Side-chain chemistry at the interface between a minibinder and a fibulin Ig-like domain

A site built largely of β-strands poses two chemical problems at once. Its exposed backbone amides and carbonyls need hydrogen-bond partners, while its side chains mix hydrocarbon, aromatic and charged groups, each of which must give up water to be covered. The site considered here belongs to a fibulin C-terminal Ig-like domain-containing protein from Bursaphelenchus, and the binder is a minibinder of 82 residues. All the structures and outcomes described are model predictions, and none comes from an experiment.

The target sequence is MIDDGYSCLLNCNSRDTSCVANLSKEILYQYRTIPTILQLEKPLEISRITVSMPVPFVSDFILDNRYKRDFTIEKVNEHVAIISLKRPITGPRTEVIRMTVNTKTPYRTLITHNIIYIEVHVSQYEF

The starting binder is GFEFYLNGVRLTPAEAREIRAVLASMPGPYSEDELMADMSPRDFRELRRELRRRFGDRVSEQFSFAVADERSGEVVRIRLQN

Structure prediction before any mutation:
Amino acid sequence: MIDDGYSCLLNCNSRDTSCVANLSKEILYQYRTIPTILQLEKPLEISRITVSMPVPFVSDFILDNRYKRDFTIEKVNEHVAIISLKRPITGPRTEVIRMTVNTKTPYRTLITHNIIYIEVHVSQYEF
Amino acid sequence: GFEFYLNGVRLTPAEAREIRAVLASMPGPYSEDELMADMSPRDFRELRRELRRRFGDRVSEQFSFAVADERSGEVVRIRLQN
């Protein structure tokens, strides 16, 4: 047992909301290329985010307001969200979208805090 | 203590030491305890560049990097699908 000056944290049962703590943090990265899109009839799916854990949980999917002009996020259920382009976009340019995924117990105690970066390169060409 | 994972694989102590050095060299309060605290996309791109230099193709067009207390009993899995 390594003692690094911190109290030993409890190995928590997921049902004990007072014990389940923010014990892990993850950063995820995805690079995506899309064409220049001059007309957009329906949102274009950029990424589908799927979250799983061996215990019951709910998820909050949070897209910063600065990205909401061009992008939207749809919570399909507590485990799945889709981030999509919602308006035409012209390349060449690159956007780095940042969003947060928090998993919580059914009693809304935070379990994990995760940050997703999606780098979207918009090609000058209209595939 | 805290452990680092790259694509779900636990890093060795030597690899973790390199990560700590990179985080210490970055602007802002990016320690192993605060890794996810509000890192800007620009700072993240710099972090990714340094990780790719040290870990090669393990840092690809899709990767994950995690910090977890070794005593944690719960593991989340997040998948990004194009």

In the starting model, the binder's second strand pairs with the target backbone from K25 to Y31, and its third strand with the stretch from R48 to S52. Its second and third helices cover target I27, Y29, V96 and Y117. Each round makes one mutation in the incumbent, the best design so far, and is judged against it.

The first round makes F2Q, which is superior by the score and becomes the incumbent. The phenylalanine, on the binder's first strand, has no persistent contact with the target, and the glutamine only grazes target N22. An amide may suit this polar margin better than a ring, although so faint a contact explains little.

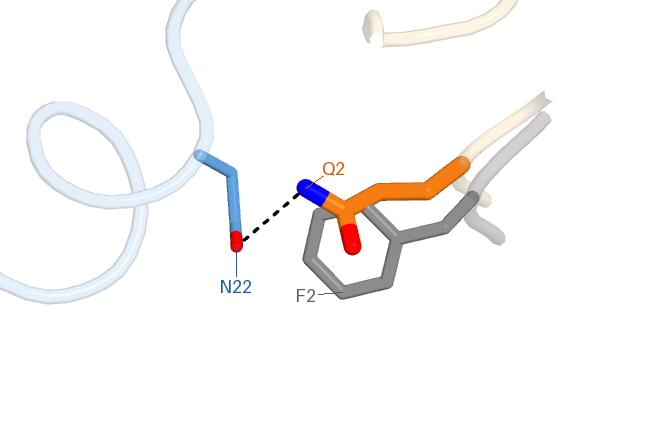
F2Q beside target N22, with the old side chain in gray, the new one in orange and target residues in blue. Dashes in these pictures mark polar contacts in a single prediction; the text counts only contacts that most of the models share.

R77I, on the third strand, is far inferior by the score. Either residue forms backbone hydrogen bonds with target S52, but the binder shifts its pose and its N82 loses contact with target R32. The arginine side chain has no evident partner on the target, so the size of the loss is not explained locally.

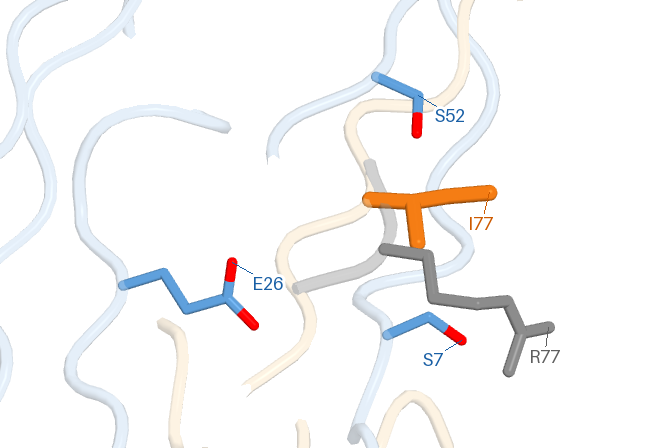
R77I with target S7, E26 and S52.

The next mutation, D33F in the second helix, proves inferior by the score. The aspartate forms a salt bridge with target K25, whereas the phenylalanine finds no lasting partner. Binder L35 also leaves target I27, and binder V75 leaves target L9, so the cost may come from these nonpolar contacts as well as from the ion pair.

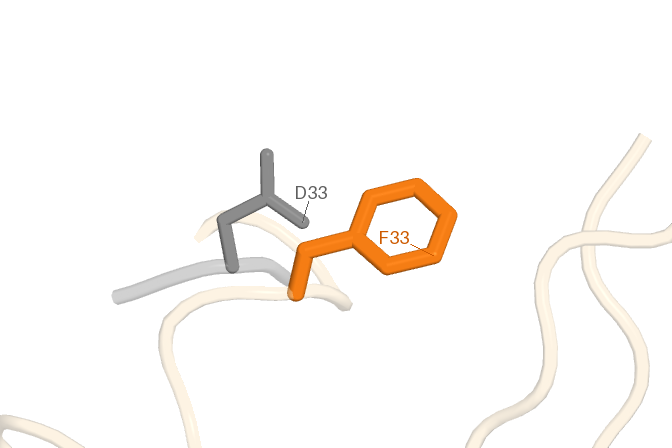
D33F, with the old binder laid onto the new pose and no target residue near enough to be drawn.

R79K is about level with the incumbent by the score and is not retained. This third-strand residue pairs with target T50 through its backbone, which lysine does as arginine did, while also preserving the positive charge.

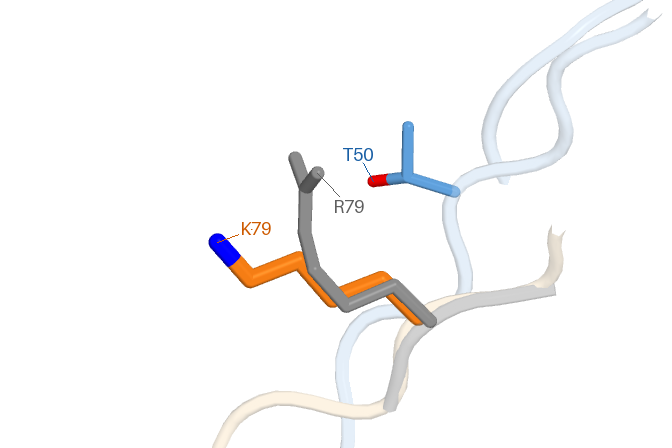
R79K with target T50.

With V76I, in the loop before the third strand, the design is inferior by the score. Valine rests against target M53 and T112. Isoleucine keeps both, reaches target V51 and S7, and adds backbone bonding to S7, but binder L80 loses contact with target L28. The extra methylene may gain contacts at the edge by unseating a more central one.

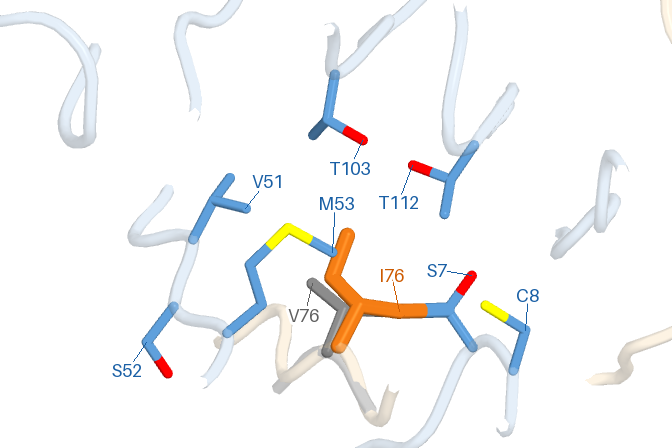
V76I among target S7, V51, M53 and T112.

M36F, in the second helix, is superior by the score and is carried forward. Methionine lies against target K25, E26, I27 and I115. Phenylalanine keeps the first three and gains a backbone hydrogen bond to target H113, while binder D69 now pairs with the backbone of target L23. A rigid ring plausibly covers I27 and the hydrocarbon parts of its charged neighbours better than a flexible chain does.

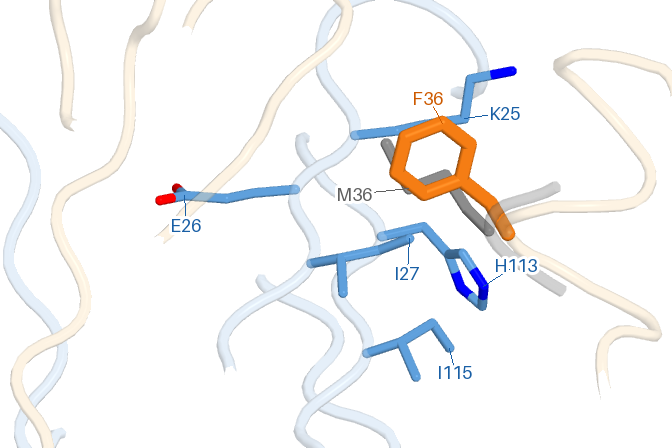
M36F with target K25, E26, I27, H113 and I115.

By the score, F65Q is far inferior. The phenylalanine lies in the middle of the second strand, its backbone bonded to target I27, and with glutamine the model cannot place the binder reliably. Glutamine offers the same backbone groups, so the ring may serve to support the binder's own fold and hold this strand in position.

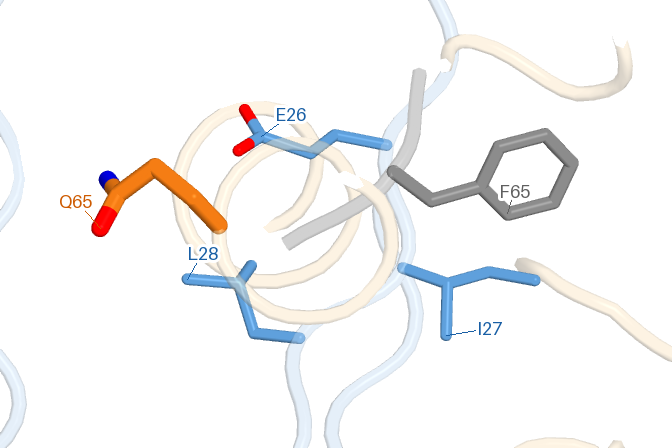
F65Q, laid onto the earlier design's pose, with target E26, I27 and L28.

At the neighbouring position, S64D is inferior by the score. Serine hydrogen-bonds to target E26 and fits against both E26 and L28, whereas aspartate touches target Q30 instead. The pose moves, and binder F36 exchanges its contacts with target K25, E26 and H113 for Y29 and Y117. Repulsion between the new carboxylate and E26 is a likely cause.

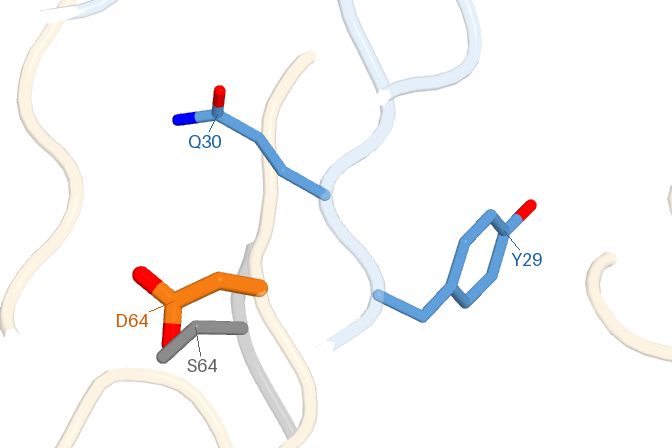
S64D, with the old binder laid onto the new pose, beside target Y29 and Q30.

F36Q is far inferior by the score. Glutamine touches target K25, E26 and I27, as the ring did, along with H113 and I115, and it hydrogen-bonds to the backbone of K25 and E26. Binder D69, however, no longer pairs with target L23. The new bonds apparently fail to repay the cost of burying an amide where a nonpolar ring sat.

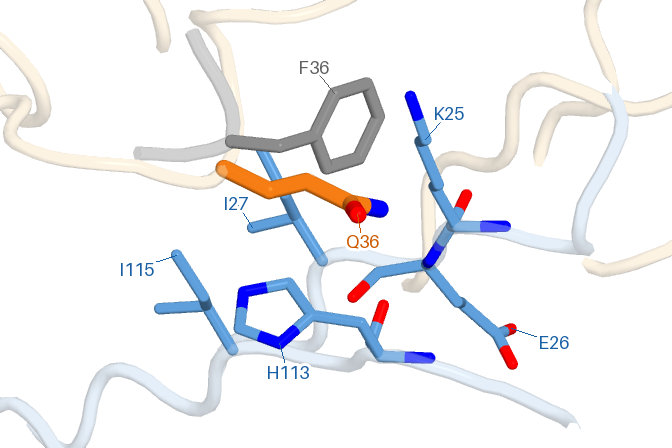
F36Q with target K25, E26, I27, H113 and I115.

In the third helix, R48N gives a design that is inferior by the score. The binder's arginine lies against target Y29, which the shorter asparagine scarcely reaches, and a new contact between binder I78 and target V101 does not compensate. A long side chain seems necessary to cover this aromatic ring.

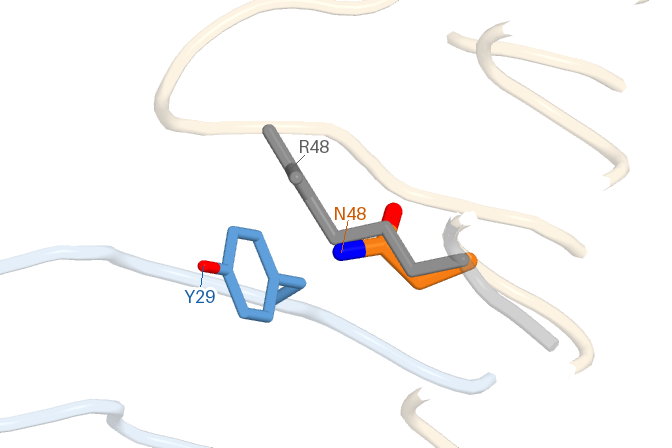
R48N with target Y29.

F44Y, one turn earlier in that helix, is far inferior by the score. Both rings sit among target I27, Y29 and Y117, but with tyrosine the salt bridges from binder D33 to target K25 and from binder R45 to target E119 disappear, as does the backbone bond from binder M39 to target R98. The added hydroxyl probably lacks room or a partner, and so disturbs the seating of the helices.

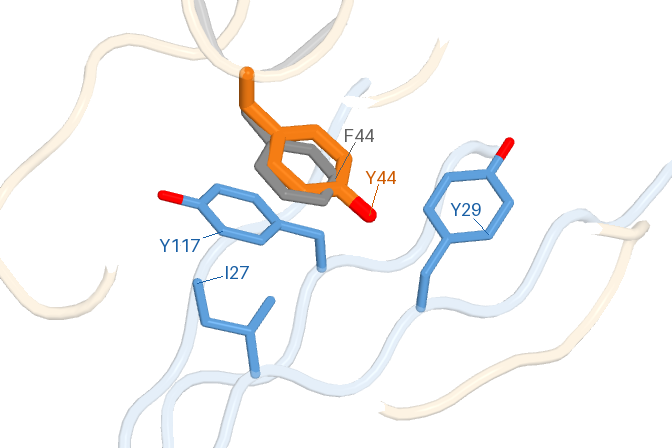
F44Y with target I27, Y29 and Y117.

E61D leaves the design essentially unchanged by the score, and the incumbent stands. In this loop before the second strand, either acid lies against target Y31 and pairs with its backbone, so the length of the side chain appears to matter little.

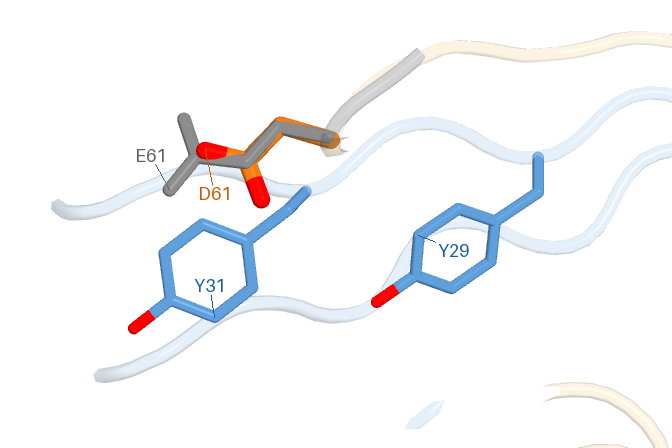
E61D with target Y29 and Y31.

R45L, in the third helix, is superior by the score and joins F2Q and M36F in the incumbent. Arginine touches target V96 and forms a salt bridge with target E119, whereas leucine makes close contact with both without pairing charges. The binder also loses the D33 salt bridge to target K25 and the contacts of A68 and D69 with target S24 and L23. Ion pairs near solvent often contribute little, and nonpolar cover for V96 may be worth more.

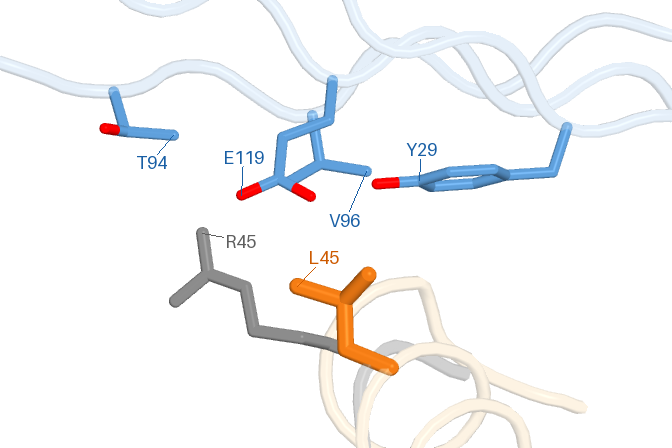
R45L with target Y29, T94, V96 and E119.

Near the end of the third strand, L80S is inferior by the score. Leucine fills the space among target L28, Q30, I49 and I116. Serine instead hydrogen-bonds to target Q30, R32 and S47, while binder Q62 loses its own bond to Q30. The likely cost is a hydrophobic patch left uncovered, which polar bonds at its rim cannot offset.

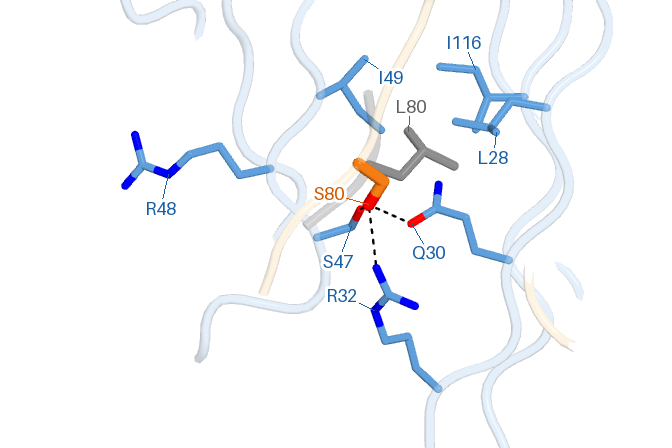
L80S with target L28, Q30, R32, S47, I49 and I116.

I78V, on the same face of the strand, is also inferior by the score. Valine still meets target L28 and V51 but falls short of N114, which isoleucine reaches, and binder V75 loses contact with target M53. Removing one methylene probably leaves this part of the interface underfilled.

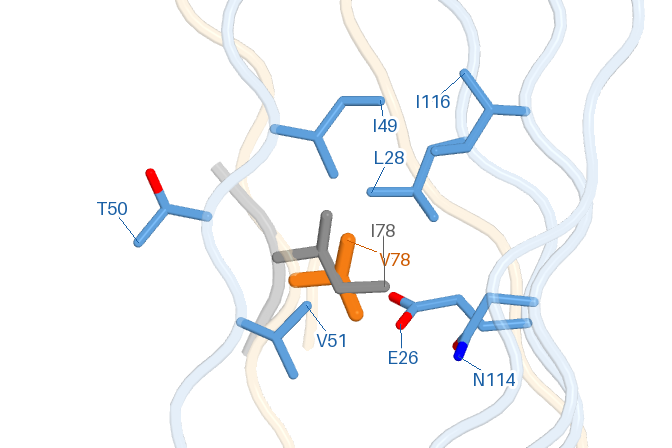
I78V with target L28, V51 and N114.

Q2F restores the starting residue and is inferior by the score. In the incumbent, the glutamine now hydrogen-bonds to the backbone of target N22 and L23. Phenylalanine touches N22 but cannot make these bonds, and binder L45 loses contact with target E119. The result agrees with the first round and suggests that this exposed backbone favors a polar partner.

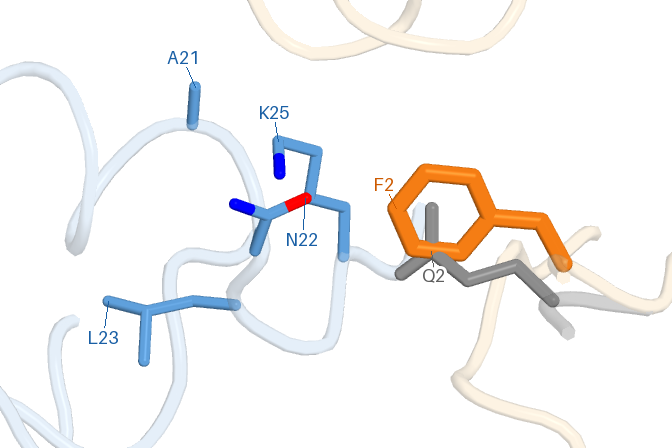
Q2F with target A21, N22, L23 and K25.

The score finds Q81M, on the third strand, inferior. Methionine preserves the backbone bonds to target S47 and R48, and the only loss is a distant one, the bond from binder Q2 to target N22. The local contacts do not account for the outcome.

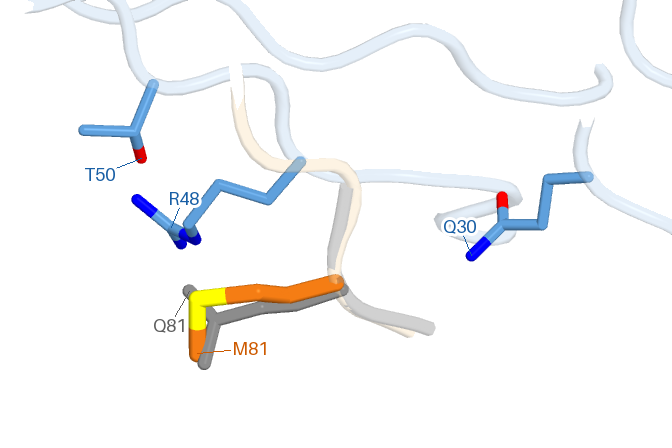
Q81M with target Q30, R48 and T50.

F36Y is inferior by the score. Tyrosine touches target V20, K25 and H113, giving up the phenylalanine's contacts with E26 and I27. Binder D38 gains a salt bridge with target R98, but binder A37, P41 and L45 lose their contacts with target R98, Y117 and E119, respectively. The hydroxyl seems to draw the ring away from I27, which would fit the preference for a nonpolar side chain suggested by F36Q.

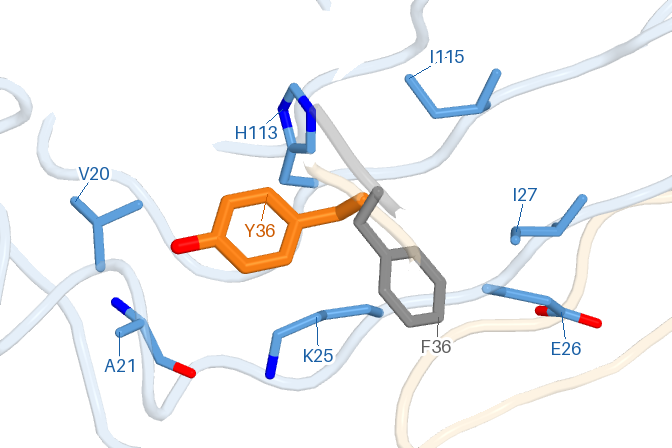
F36Y with target V20, K25, E26, I27 and H113.

The best design overall carries F2Q, M36F and R45L. It is far superior to the start by the score, and its interface is predicted with confidence.

Its sequence is GQEFYLNGVRLTPAEAREIRAVLASMPGPYSEDELFADMSPRDFLELRRELRRRFGDRVSEQFSFAVADERSGEVVRIRLQN

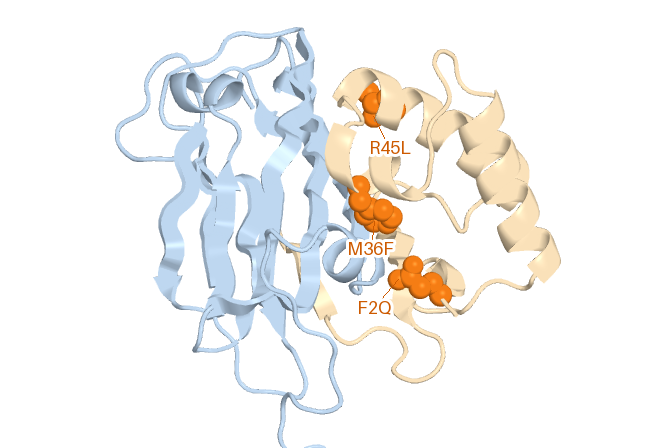
The whole final complex, with the target in pale blue, the binder in pale orange and the side chains that differ from the start as orange spheres.

The predictions favor a binder that pairs its backbone with both target strands, through positions 61 to 67 and 77 to 81, and fills the adjoining surfaces with closely fitted nonpolar side chains. Binder I78 and L80 cover the patch around target L28, I49, V51 and I116, and smaller replacements fare worse. Around target I27, phenylalanine is the preferred residue among those tried at binder positions 36 and 44. Leucine is favored over arginine at position 45, beside target V96, and valine over isoleucine at position 76.

Polar side chains are favored in specific places: binder Q2 beside the backbone of target N22 and L23, a small neutral S64 against target E26, and a long R48 over target Y29. Binder F65, R77 and Q81 are best kept, although their visible contacts are through the backbone, while positions 61 and 79 tolerate the charge-preserving exchanges tried. The predictions disfavor a negative charge facing target E26, a hydroxyl on the ring at position 36 or 44, and the sacrifice of hydrophobic contact for additional hydrogen bonds.